# Side-chain recognition at the surface of a Pseudomonas response regulatory domain

The target is a response regulatory domain-containing protein from Pseudomonas.

Target sequence: MSNKSTRILIADEQHFNRLRIERWLNQLGYYRVAPVPDLEELLALVEYGSEPFDLLIINAAMGHAKLNLLDFCLDNRQLDRVMIYDGQRAQLPAIPASGQHKVQVSHALLPDLASIQRLMPLVDPLRPSVGTVISVR

Starting minibinder sequence: MSFEELLEELEELFEELGPAEAFWRFARNYDYSTARRIFWRFIDEVEDEEPLRDYADWVLENFYGVRRRRRRRR

This is the structural model for those sequences.
């Protein structure tokens, strides 16, 4: 099943968005979830965390004039993989070919269970088979 | 604020928000020693405590450890 030590950040200013994503991750067996409501907390966890995060799921709306969101996601060595969801059409630049293995964009307003389920084998390569019964929770 | 009132606050957060949001929101409002004592008391009352104990340790380390490391590196 899932690797319980997989570390996941959820960045969205809206609580109910973070809660929904957390519930999908919990349903798939991922519990090491750090929900962050703003860029200040996100940056603190990434810069001063004891270990890199395996996945960041971030609302494109979190990008501000003070932070180039795409450059942050591409260049930050404390993040192994990033999903940006951009249902509000933040008009992100195209992702360079060199970064497409690390950063992907979903055009949904919020990721759903199926999209997270397709993402996790790329994040958690210690794979049980897709569809294996979750033994935790 | 009494220990019992704080415990009730965490219990309400947990029921409404689920584990991650409850523990992180509580940690944002209280210092390490308070949060640690309340988390462990809450977890001792839960029937299947091992997964929550591991998560609470992770929250305490990642929230307060981050702040400690930020101070030391500056």
């Amino acid at each position: 099943m899932s690797n319980k030590s997989t570390r996941i950040l959820i960045a969205d200013e809206q609580h109910f968005n973070r809660l929904r994503i957390e519930r999908w991750l919990n349903q798939l067996g991922y519990y090491r979830v750090a929900p962050v409501p703003d860029l200040e907390e996100l940056l603190a966890l990434v810069e001063y965390g004891s270990e890199p995060f395996d996945l960041l799921i971030i609302n494109a709306a979190m990008g501000h004039a003070k932070l180039n969101l795409l450059d942050f996601c591409l260049d930050n060595r404390q993040l192994d993989r990033v999903m940006i969801y951009d249902g509000q059409r933040a008009q992100l630049p195209a992702i360079p070919a060199s970064g497409q293995h690390k950063v992907q964009v979903s055009h949904a307003l919020l990721p759903d269970l199926a999209s997270i389920q397709r993402l996790m084998p790329l994040v958690d390569p210690l794979r049980p088979s897709v569809g294996t019964v979750i033994s935790v929770r | 604020m009494s220990f019992e009132e704080l415990l009730e606050e965490l219990e309400e957060l947990f029921e409404e928000l689920g584990p991650a949001e409850a523990f992180w929101r509580f940690a944002r409002n209280y210092d390490y020693s308070t949060a640690r004592r309340i988390f462990w008391r809450f977890i001792d009352e839960v029937e299947d405590e091992e997964p929550l104990r591991d998560y609470a340790d992770w929250v305490l380390e990642n929230f307060y450890g981050v702040r400690r490391r930020r101070r030391r590196r500056r």

Nothing here has been tested at the bench: all structures and all effects on binding are computational predictions.

## Binder helices 1 and 2 and the start of helix 4

The mutation W24V, in binder helix 2, is predicted to impair binding. In the starting design, Trp24 lies against the target's Ala34, Pro35 and Leu45 and hydrogen-bonds to the backbone of Val33. Valine is much shorter and has no side-chain donor, so it probably cannot replace the indole in either role. The variant cannot be placed reliably on the target, and Trp24 stays.

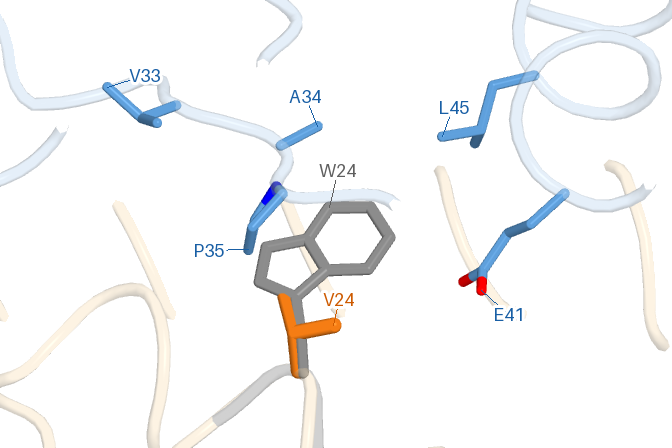
W24V beside target Val33, Ala34, Pro35, Glu41 and Leu45, with the old side chain in gray, the new one in orange and target residues in blue. Throughout, dashed lines are the polar contacts of just the one model drawn; only those that persist from model to model count as bonds in the text.

With L17H, at the end of helix 1, predicted affinity increases greatly. Leucine and histidine both rest against the target's His15, so the contacts alone do not explain the gain. A polar side chain may suit this edge of the interface better than a purely hydrophobic one. The variant becomes the parent sequence, on which the next mutations are made.

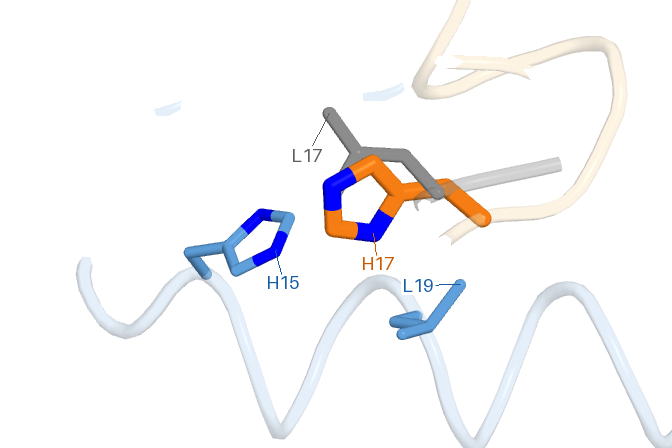
L17H near target His15 and Leu19.

P51K, near the start of helix 4, is predicted to bind far worse than the parent. Pro51 has no consistent contact with the target at this stage, yet replacing it leaves the binder without a dependable binding pose. Proline restricts the backbone and is often well suited to the first turn of a helix, so its contribution may be structural. It is retained.

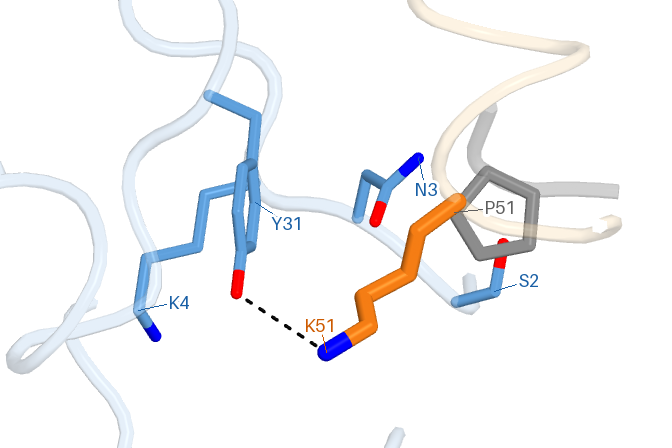
P51K with target Ser2, Asn3, Lys4 and Tyr31.

The helix 2 variant E21L scores far below the parent. Glu21 forms a salt bridge with the target's Arg18 and also touches His15 and Pro35. Leucine could offer nonpolar contact but cannot pair with arginine, and no well-defined complex emerges. The lost charge is a likely cause, and the parent keeps its glutamate.

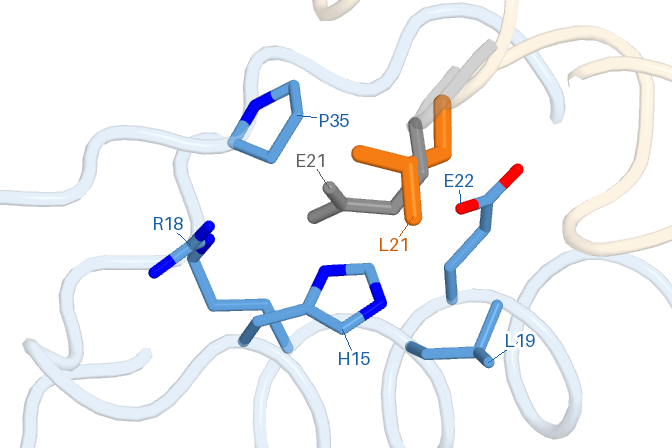
E21L among target His15, Arg18, Leu19, Glu22 and Pro35.

## The face of helix 4 and the end of helix 1

N62L, in helix 4, is predicted to improve binding. Asn62 only grazes the target's Leu45 and Phe53, whereas leucine settles against both. Exchanging an amide for a hydrocarbon of similar size plausibly suits this hydrophobic patch. The gain comes even though binder Trp24 loses its hydrogen bond to the target's Val33 and binder Trp58 loses contact with Phe53. Leu62 is carried forward.

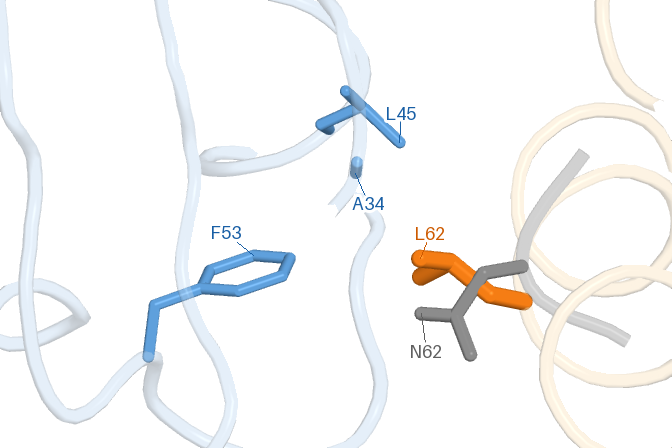
N62L beside target Ala34, Leu45 and Phe53.

Predicted affinity increases again with H17N. In the current parent, His17 both touches and hydrogen-bonds to the target's His15. Asparagine keeps a hydrogen bond to that residue and lies against the target's Leu19. Nearby, binder Ala20 reaches Val33, Glu21 gains a backbone-mediated hydrogen bond with the target's Glu22, and Trp24 recovers its bond to Val33. A compact polar residue may let helix 2 seat more closely. Asn17 joins Leu62 in the parent sequence.

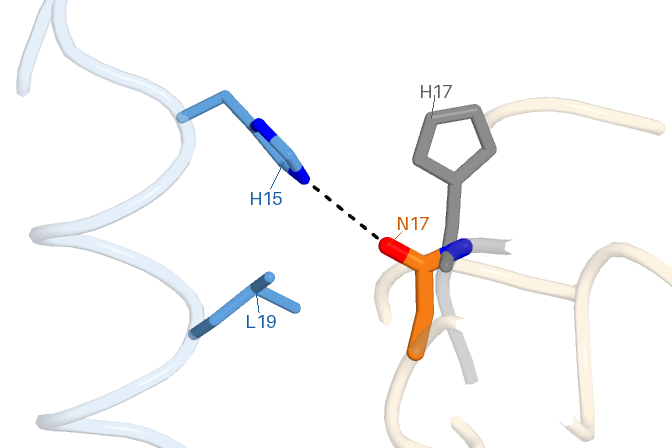
H17N near target His15 and Leu19.

Y55N, in helix 4, leaves predicted binding essentially unchanged. Tyr55 covers the target's Tyr31, Arg32 and Val33 and hydrogen-bonds to the Val33 backbone. The smaller asparagine touches only Tyr31 and bonds to that residue's backbone instead.

Helix 2 adjusts too. Trp24 trades its bond with Val33 for one with the target's Glu41, while binder Ala20 and Arg28 lose their contacts with Pro35. The new interactions may roughly offset the old ones. The parent keeps Tyr55.

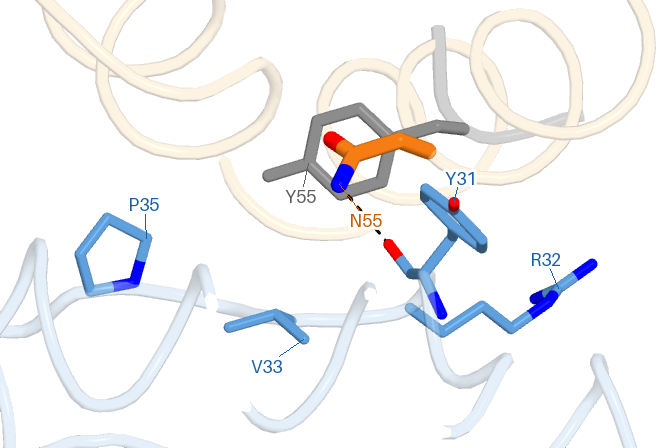
Y55N with target Tyr31, Arg32, Val33 and Pro35.

The neighboring mutation D54I scores above the parent. Asp54 makes a salt bridge with the target's Arg32, which isoleucine replaces with packing against Lys4, Tyr31 and Arg32. Lysine and arginine have long hydrocarbon stems, and covering these along with an aromatic ring may be worth more than an exposed ion pair.

Binder Tyr55 also gains hydrogen bonds to the target's Glu22 and Asn26 and rests against Glu22. Meanwhile Ala20 loses its packing against Glu22 and Val33, and Glu21 loses its hydrogen bond to Glu22. The benefit may therefore owe something to this wider rearrangement. The parent sequence now carries Asn17, Ile54 and Leu62.

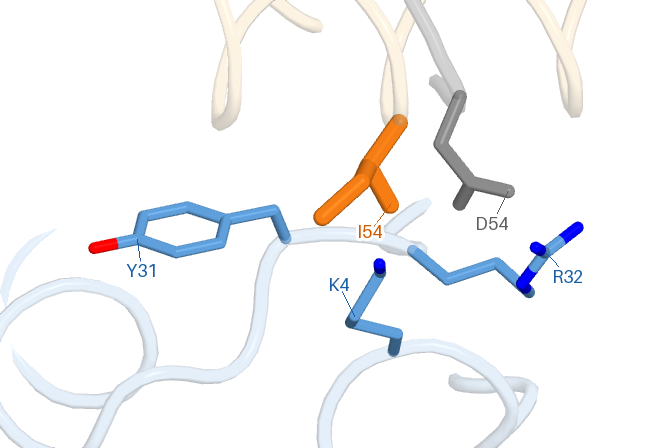
D54I beside target Lys4, Tyr31 and Arg32.

## Helix 2 and the arginine-rich end of helix 4

E21Y is predicted to impair binding severely. Tyrosine preserves the contact with the target's His15, and binder Ala20 returns to lie against Glu22, but the salt bridge to Arg18 disappears. An aliphatic and an aromatic replacement both fare badly here, which suggests that position 21 depends on its negative charge. Glu21 remains.

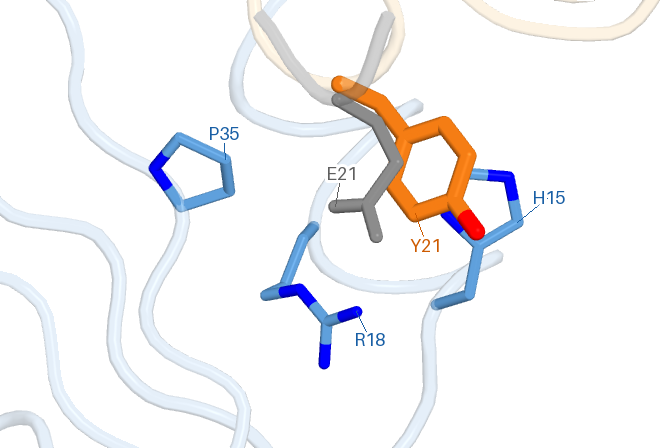
E21Y with target His15, Arg18 and Pro35.

With A20V, predicted affinity decreases sharply. Ala20 sits against the target's Pro35 and makes a backbone hydrogen bond to Glu22. Valine keeps both and adds packing against Glu22, while binder Glu21 reaches Pro35.

The losses appear in helix 4, where Ile54 leaves the target's Arg32 and Tyr55 no longer rests against Glu22 or Val33. Binder Arg25 also approaches the like-charged Arg18. A branched side chain may be too bulky for this close approach, disturbing the fit elsewhere, so alanine is kept.

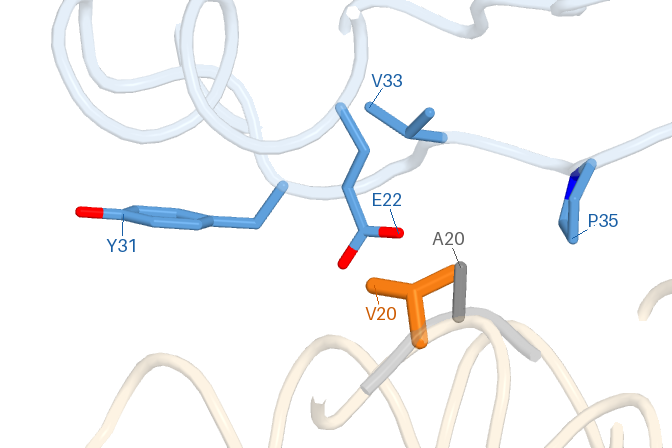
A20V among target Glu22, Tyr31, Val33 and Pro35.

R70M, toward the far end of helix 4, is predicted to bind much worse. Arg70 lies against the target's Tyr48, and methionine touches both Tyr48 and Ala44. At the other side of the interface, Glu21 meets Pro35 and Arg25 again nears the target's Arg18. These changes do not clearly account for so large a drop. Arginine's positive charge may be useful beside a target helix that carries Glu40, Glu41 and Glu47, although Arg70 forms no salt bridge with them. The mutation is not adopted.

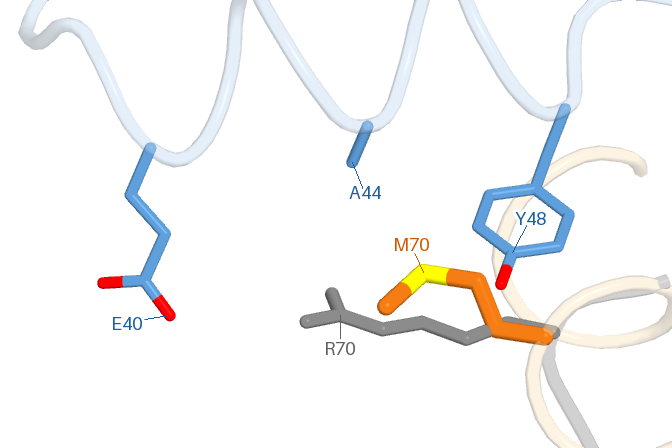
R70M near target Glu40, Ala44 and Tyr48.

P19L, at the start of helix 2, scores far below the parent. Pro19 only brushes the target's Glu22. Leucine frees the backbone NH that proline lacks, and a backbone hydrogen bond to Glu22 appears. Binder Glu21 and Val66 also gain contacts, with Pro35 and Ala44 respectively. However, Ile54 parts from the target's Arg32, Tyr55 stops resting against Glu22, and Arg25 moves toward Arg18. Proline may help set the geometry of the turn into helix 2, and it stays.

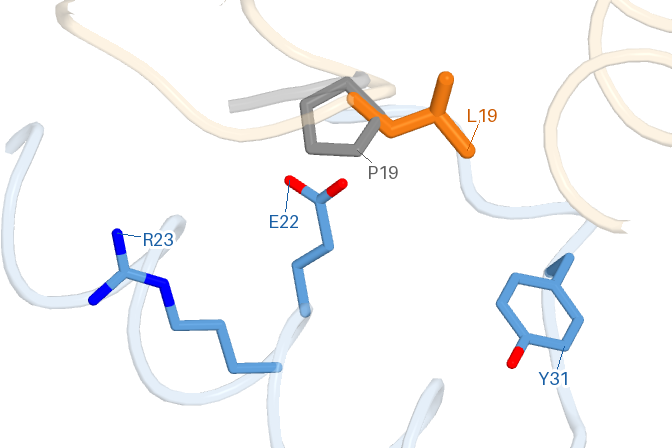
P19L with target Glu22, Arg23 and Tyr31.

Predicted affinity also decreases steeply with P19A. Alanine makes the same backbone hydrogen bond to the target's Glu22, and once more Glu21 reaches Pro35 and Arg25 nears Arg18. Binder Tyr55 loses its packing against Glu22 and Val33. Because small and large replacements behave alike, the missing proline ring is a better explanation than crowding. The parent is unchanged.

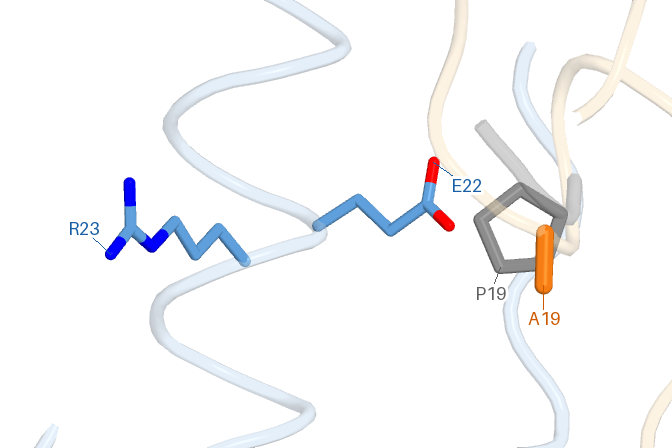
P19A with target Glu22 and Arg23.

## The first turn of helix 4

The variant P51V is predicted to bind far worse. In the present parent, Pro51 rests against the target's Tyr31. Valine has no lasting contact with the target, and the binder adopts a different pose. A nonpolar side chain of similar size is apparently not enough to stand in for proline, which is retained.

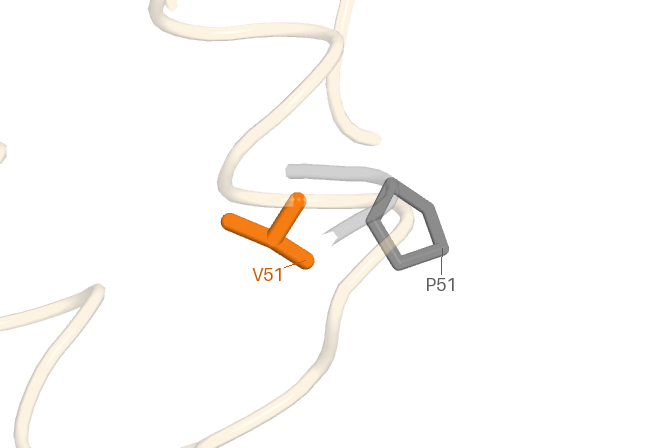
P51V, with no target residue close enough to be drawn.

P51G is predicted to impair binding markedly. Glycine keeps only a faint contact with the target's Tyr31, and binder Arg25 comes close to Arg18. The mutation removes the ring and makes the backbone much more flexible, either of which could loosen this end of the helix. It is not carried forward.

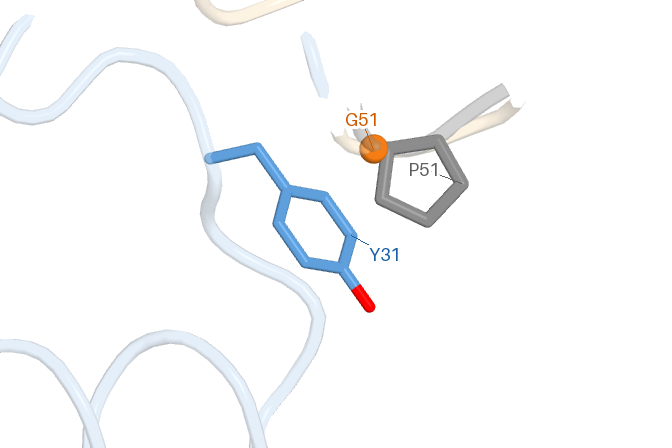
P51G near target Tyr31.

P51Q scores far below the parent. Glutamine does lie against the target's Tyr31, but the binder shifts. Its Glu50 loses a salt bridge to Lys4, Ile54 loses contact with Arg32, and Tyr55 loses its hydrogen bond to Glu22. Touching Tyr31 is thus insufficient. The results with lysine, valine, glycine and glutamine together suggest that proline's constrained shape holds the neighboring residues in position. Pro51 stays.

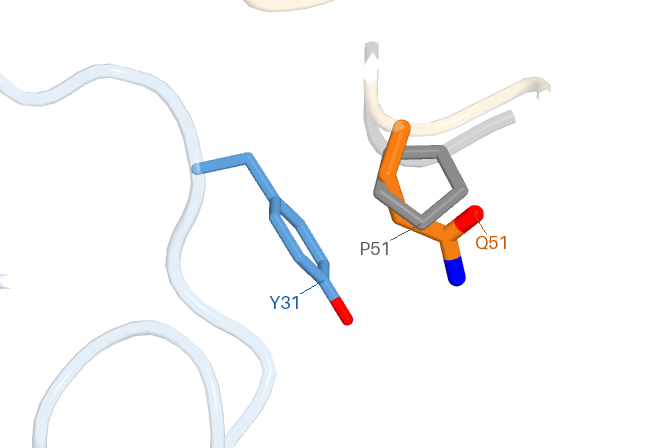
P51Q near target Tyr31.

## The interface as a whole

The best design differs from the start by L17N/D54I/N62L. It is predicted to bind far better than the starting minibinder, and its interface is modelled with confidence.

Final sequence: MSFEELLEELEELFEENGPAEAFWRFARNYDYSTARRIFWRFIDEVEDEEPLRIYADWVLELFYGVRRRRRRRR

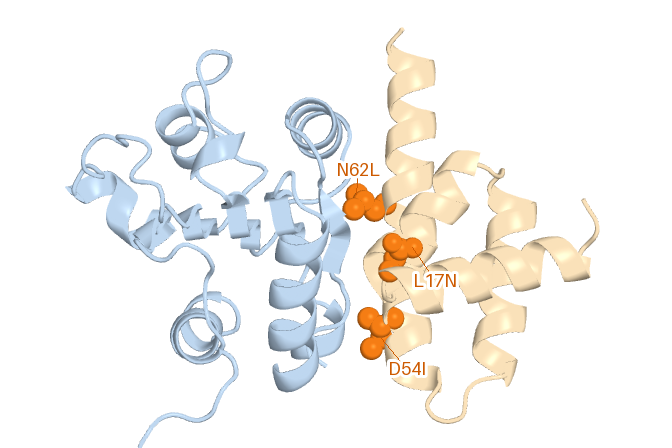
The final complex, with the target in pale blue, the binder in pale orange and the side chains that differ from the start as orange spheres.

The predictions favor a hydrophobic center, with a large aromatic residue at binder position 24 over the target's Ala34, Pro35 and Leu45, and leucine at 62 against Leu45 and Phe53. Isoleucine at 54 extends this packing to Lys4, Tyr31 and Arg32. Binder Trp58 and Val66 also cover the target surface, though neither was varied. Position 55 appears more tolerant, with tyrosine and asparagine performing alike in the one comparison made.

Around this center, the predictions favor a compact polar residue at 17 beside the target's His15, glutamate at 21 opposite Arg18, and arginine at 70 against Tyr48. Further salt bridges, untested by mutation, join binder Arg28 to Glu41, Glu50 to Lys4, and Glu61 to Arg7 and Arg32. Position 20 is best kept small, and prolines are preferred at 19 and 51, probably for the shape they give to the starts of their helices.

The changes the predictions disfavor are shrinking Trp24, enlarging Ala20, removing the charge at 21 or 70, and replacing either proline. An added local contact is no guarantee of better predicted binding, especially when helix 4 loses packing or binder Arg25 draws near the target's Arg18.